# Reshaping a small binder for PhoB

Our target was the phosphate regulon transcriptional regulatory protein PhoB: MNEEDTILIIDDEKQIRRLLEITLSASGYKVIQSINGRDGLIDAATHRPSLIILDLGLPDTDGQKILKKLREWYQKPVIILSVRDSEEDIIKALDNGANDYLTKPFRTGELLARIRAALRSENEMADSAVITFGSLTIDCTSHVVRKNNEMLKLTATEFSLLLLLAKNRGRVLTHQYILKEVWGYKYIEQTQYLRVFVAQLRKKIEDNPSKPSLLITESGIGYRFGE

We started from this 78-residue minibinder: MEFTEKDKEKVRNYYKEKYKDKGNPGKIAQKILDILLKNYKDEEKAKEELKALKKELGLDSSENDPRMIKALPAVAEL

This is the structural model for those sequences.
Amino acid sequence: MNEEDTILIIDDEKQIRRLLEITLSASGYKVIQSINGRDGLIDAATHRPSLIILDLGLPDTDGQKILKKLREWYQKPVIILSVRDSEEDIIKALDNGANDYLTKPFRTGELLARIRAALRSENEMADSAVITFGSLTIDCTSHVVRKNNEMLKLTATEFSLLLLLAKNRGRVLTHQYILKEVWGYKYIEQTQYLRVFVAQLRKKIEDNPSKPSLLITESGIGYRFGE
Amino acid sequence: MEFTEKDKEKVRNYYKEKYKDKGNPGKIAQKILDILLKNYKDEEKAKEELKALKKELGLDSSENDPRMIKALPAVAEL
């Protein structure tokens, strides 16, 4: 009975809700629709969705406010789907706890892929002493990383970066957030530092650093860790 | 406008379905709603009164109540 993933759509545009209902239902999801932010907050609490798709341009309030309110208690994935495409709006939403951001108009195949990625990360988000991604294992207690059961030599900074990304698997982390968490407030403008360490980390953990599958760039925004 | 009749009906329907196999689901749902609405500004008091009600009615404790306790203040702030 609760074997199906339920997706809550919070969007005031009837055409969007109809498209998402058809698309998501065809992919095996149960769909709940809310037409404004108020209904969205109550529907999230009463229906326990596995994932929320949230529009920022709601008739009763700013969707960024709804996102903040949801994150006081709702810890499952939230994907923003909005016509707002500025880097500022995208970064703000991600920093407020959104897992991903997709702009309208969107491709339904891309949305479905992002939903699958977010739900996969949720199933593996238990706070574990050992985190595994295929042939890569991260032992959070011993600070040991293995690839194909062979120990990798990482600097302390490389390990901290990897751990931050792995613990937030499936979330897009912004440049500033990563820099703050790994290097501190003093370095929040040093995106070139981050690029260098990402490149070095890819050489050590990726099967093909030129086509990464674990450490993925979200251009202009930041990075995501996923398979 | 803190809580509309639509808001209340959504919450009532959730608890009616949750306790559909109990003697009077509608009455149970209304009592829970009354506690939540009375105490939406005081999370700990809401928890205490719900626990007391569930003990009185022989109902299992539910992890779902924390979500509802948190969601209603957010609705009121809109």

The site was a largely helical face of PhoB. Its L41, I42, A45 and W73 offered nonpolar surface, bordered by acidic D39 and D43 and basic R38, R48, K65 and K69. The binder met it mainly through helices 1 and 4. Every structure here, and every verdict on binding, came from computation rather than measurement. Each variant was built on the baseline, the best design up to that point, and compared with it.

## P66E and A71I

We began in binder helix 4, with P to E at position 66 and A to I at position 71. P66 had no steady target contact, and A71 only grazed PhoB's L41, A45 and W73.

With both mutations applied, binding was presumably enhanced, and this became the baseline. E66 made no steady contact either, but I71 packed against all three residues, and binder K10 gained a salt bridge to target D39. Filling a nonpolar gap was a plausible reason, though neither mutation was tested alone.

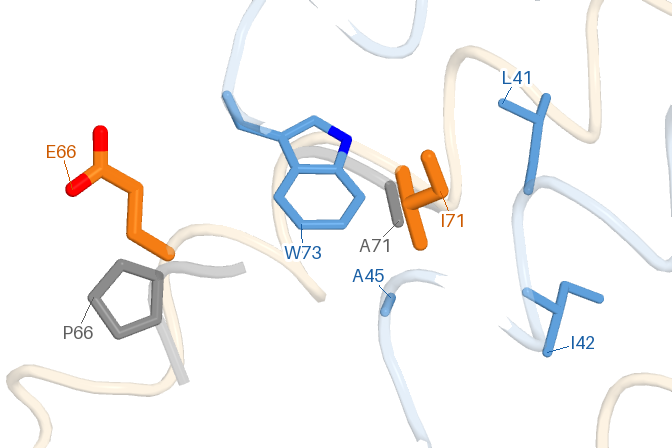
A71I, made with P66E, near target L41, I42, A45 and W73, with old side chains gray, new ones orange and target residues blue. Each close-up shows one of several predicted models, with close polar atoms joined by dashes; the text goes by what most predictions agree on, which may be fewer bonds.

## R67D and E77W

Next came R to D at position 67 and E to W at position 77, both in helix 4. R67 hydrogen-bonded to the backbone of target A45 and lay against W73 and the like-charged R48. E77 formed a salt bridge with target K69.

The binder appeared to fall far short of the baseline. D67 paired with R48 but lost the backbone bond, while W77 gave up K69 to rest on K65. The new charge pair apparently could not cover those losses.

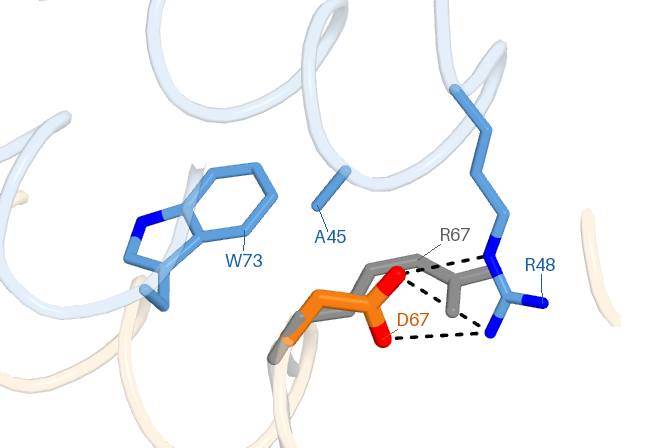
R67D beside target A45, R48 and W73.

## L78E

At the binder's tip we tried L to E at position 78. The leucine nestled among target R38, T61, K65 and I66.

The interface was likely far worse. E78 kept only T61 and brought its charge near target D60, so lost packing and repulsion probably both contributed.

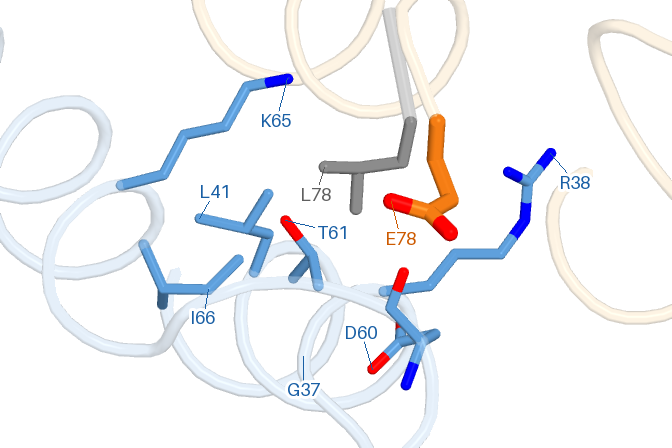
L78E among target R38, D60, T61, K65 and I66.

## L78F

L to F at position 78 placed an aromatic ring where the leucine had met those same four residues.

After this mutation, predicted affinity was lower. F78 kept all four and added target L41, although binder D7 stopped packing on R38. Staying nonpolar seemed to cost less than adding charge, but the ring perhaps fitted less comfortably than leucine.

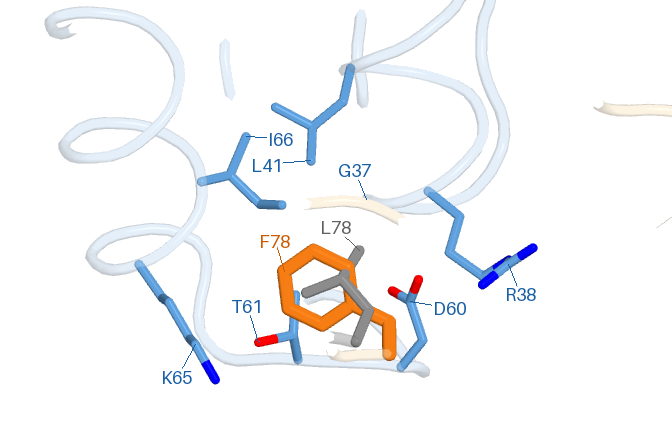
L78F among target R38, L41, T61, K65 and I66.

## E2K and F3M

In the binder's opening loop came E to K at position 2 and F to M at position 3. E2 made a backbone hydrogen bond with target R38, which F3 merely brushed.

The pair seemed strongly unfavorable to predicted binding. The hydrogen bond disappeared, and both new residues made only glancing contact. A lysine near R38 may have been repelled, but the two effects could not be separated.

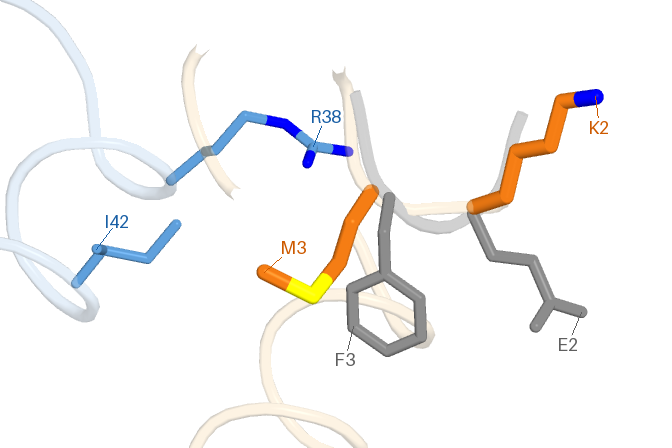
E2K and F3M near target R38 and I42.

## T4D

In the same loop, T to D at position 4 replaced a residue that scarcely reached target R38.

The modelled complex was destabilized. D4 formed no salt bridge with R38, while binder D7 lost its packing there and K10 lost its bridge to D39. The mutation may have unsettled the start of helix 1.

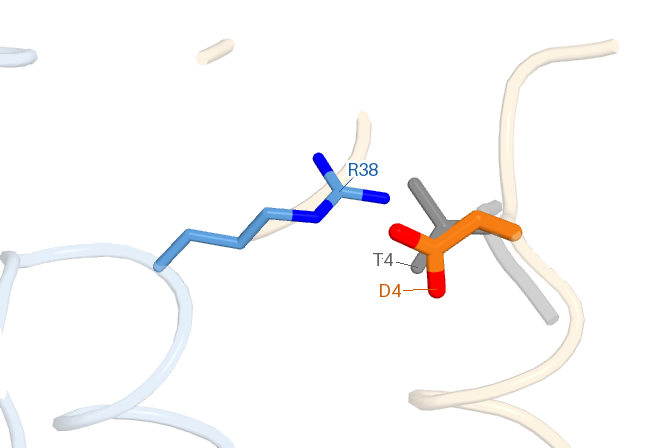
T4D near target R38.

## E77W

We returned to E to W at position 77, this time alone, replacing the partner of target K69.

With it applied, binding was presumably reduced. W77 only skimmed K65, apparently a poor trade for a salt bridge. The earlier double mutant had fared worse still, suggesting that R67D carried its own cost.

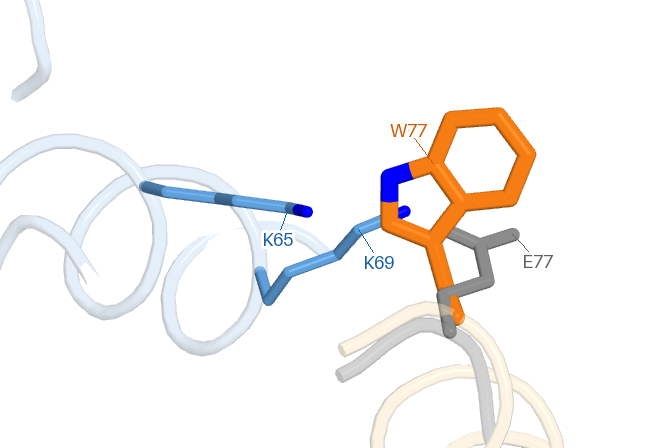
E77W beside target K65 and K69.

## K10Y

In helix 1 came K to Y at position 10. The lysine bridged target D39 and D43 and leaned on I42.

The binder appeared to underperform the baseline badly. Y10 touched all three and hydrogen-bonded to D43, but the pose shifted and binder K6 also lost its bridge to D39. New contacts from binder E63 and N64 did not rescue it. A neutral ring probably could not replace a positive charge between two acids.

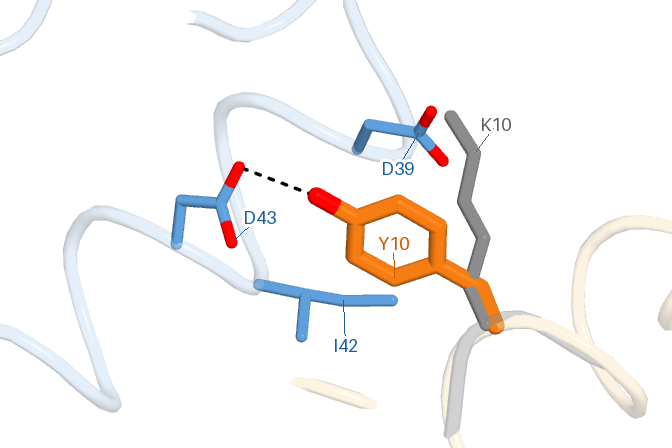
K10Y near target D39, I42 and D43, with the old binder laid onto the new pose.

## I71Y

I to Y at position 71 changed the helix 4 residue seated on target L41, A45 and W73.

The interface was likely far worse. The prediction settled on no trustworthy arrangement, leaving no contacts to interpret. Tyrosine may have been too large or too polar here.

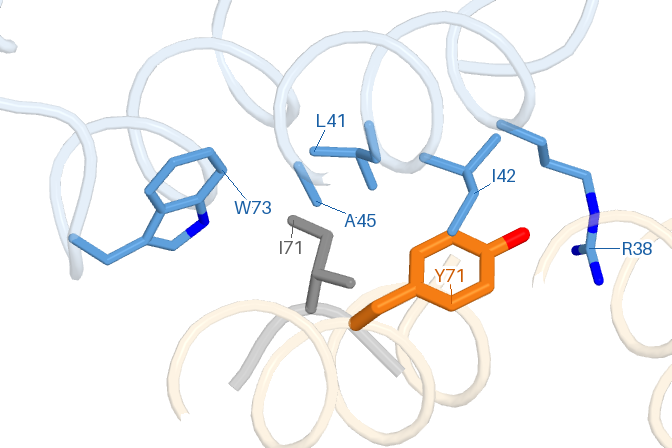
I71Y with target R38, L41, I42, A45 and W73.

## F3N and A74K

This variant combined F to N at position 3 with A to K at position 74. F3 brushed target R38, and A74, in helix 4, rested on target K69.

Afterward, predicted affinity was much lower. K74 left K69 for a salt bridge with target E72, and N3 still only brushed R38. Meanwhile binder E2 and D7 lost contacts with R38, and K6 with D39. Those losses probably outweighed the gains, though either mutation could have caused them.

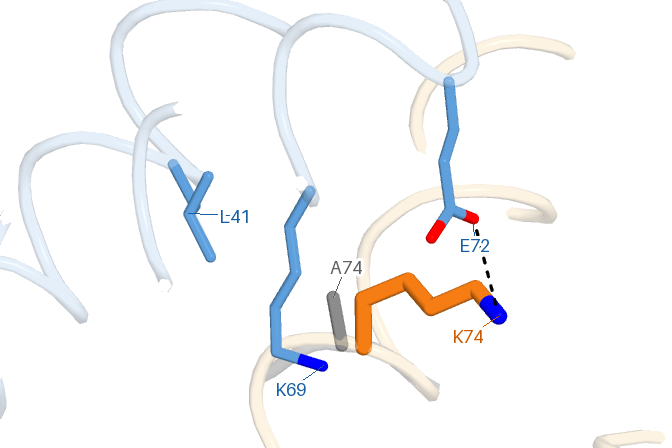
A74K beside target L41, K69 and E72.

## E2Q and V75I

Then came E to Q at position 2 and V to I at position 75. E2 held its backbone bond with target R38, while V75, in helix 4, covered R38, L41 and I42.

The pair seemed about neutral for predicted binding, and the baseline stayed. Both replacements kept the same contacts, suggesting that position 2 did not require a negative charge and that position 75 could accept an extra carbon.

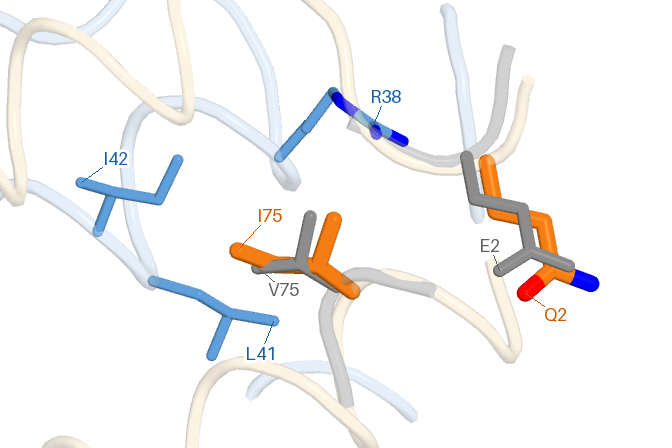
V75I and E2Q near target R38, L41 and I42.

## F3H and V11A

F to H at position 3 accompanied V to A at position 11, in helix 1. The old residues lightly touched target R38 and I42, respectively.

The modelled complex was greatly destabilized, and the binder's placement became uncertain. Such faint contacts did not explain this. Perhaps these residues supported the binder's own fold, although F3 was never changed alone.

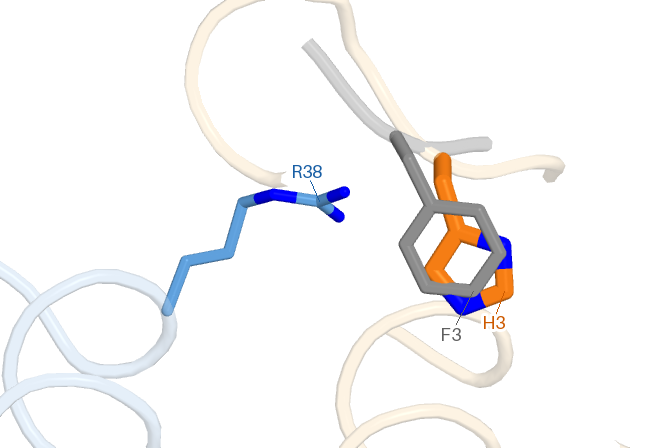
F3H near target R38.

## M68F

Back in helix 4, we tried M to F at position 68. The methionine lay across target A45 and T46.

With this mutation applied, binding was presumably enhanced, giving a new baseline. F68 kept both partners and binder I71 now reached I42, although D7 lost packing on R38 and L78 on I66. A broad, rigid ring may have covered these small residues better than a flexible chain.

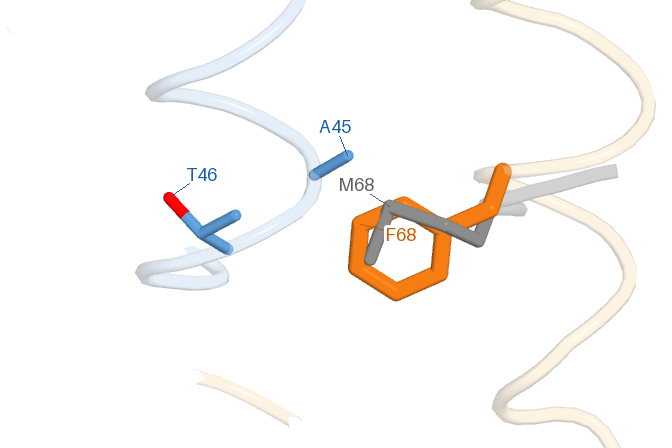
M68F against target A45 and T46.

## K10L

K to L at position 10 revisited the lysine that bridged target D39 and D43 and touched I42.

The binder appeared to trail the baseline by a wide margin. L10 kept I42 but neither salt bridge. Together with the tyrosine result, this pointed to charge as the key property here.

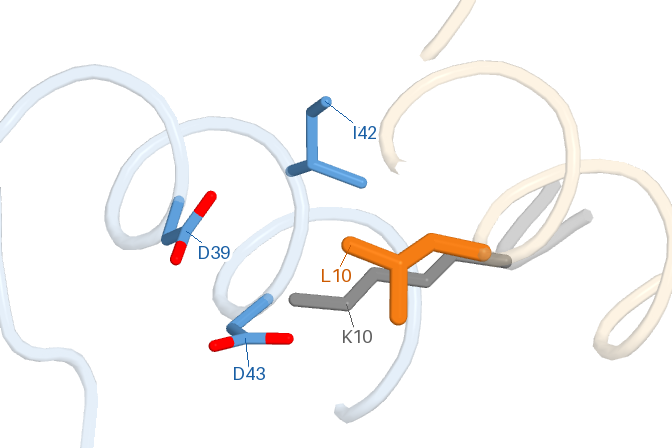
K10L beside target D39, I42 and D43.

## N64E

In the loop before helix 4 came N to E at position 64. The asparagine had only slight contact with target R48.

The interface was likely about equal, so we kept the baseline. E64 did form a salt bridge with R48, but at this edge, competition from water may have cancelled the benefit.

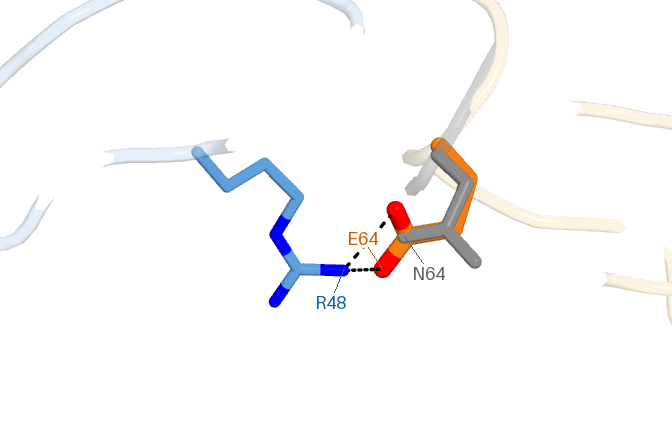
N64E beside target R48.

## Y15F and I71V

Here we paired Y to F at position 15 with I to V at position 71. Y15, in helix 1, had no steady target contact, while I71 packed on target L41, I42, A45 and W73.

After these mutations, predicted affinity was higher, and both were kept. V71 retained all four partners, F15 still made no steady contact, and binder L78 regained target I66. Valine may have let the helix settle better, or F15 may have helped internally.

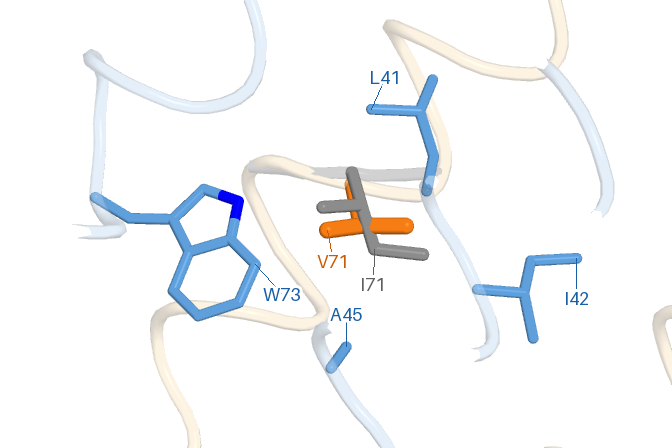
I71V among target L41, I42, A45 and W73.

## What PhoB asked of a binder

That last variant was the best overall, carrying Y15F, P66E, M68F and A71V relative to the start. It had a confidently modelled interface and was predicted to bind far better than the starting design.

Its sequence was: MEFTEKDKEKVRNYFKEKYKDKGNPGKIAQKILDILLKNYKDEEKAKEELKALKKELGLDSSENDERFIKVLPAVAEL

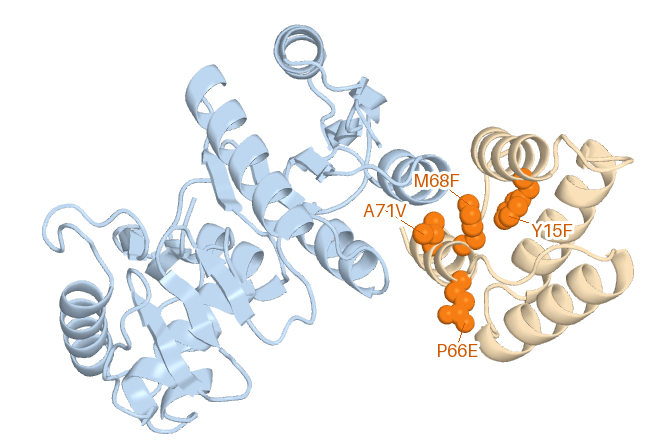
The final complex, with PhoB pale blue, the binder pale orange and side chains differing from the start as orange spheres.

The predictions favored a nonpolar strip along binder helix 4 and its tip. That meant phenylalanine at 68 over target A45 and T46, valine or isoleucine at 71 and 75 around L41 and I42, and leucine at 78 near T61 and I66.

Around that strip, they favored lysine at binder position 10 for target D39 and D43, and glutamate at 77 for K69. The best design also kept binder E2 and D7 at target R38, K6 at D39, and R67 against A45 and W73.

They disfavored aromatic rings at binder positions 71, 77 and 78, an acid at 4 or 78, and neutral replacements for K10. Every variant that altered F3 also fared poorly, though always alongside another mutation. New salt bridges at the rim brought no clear predicted gain, especially when existing contacts were lost along the way.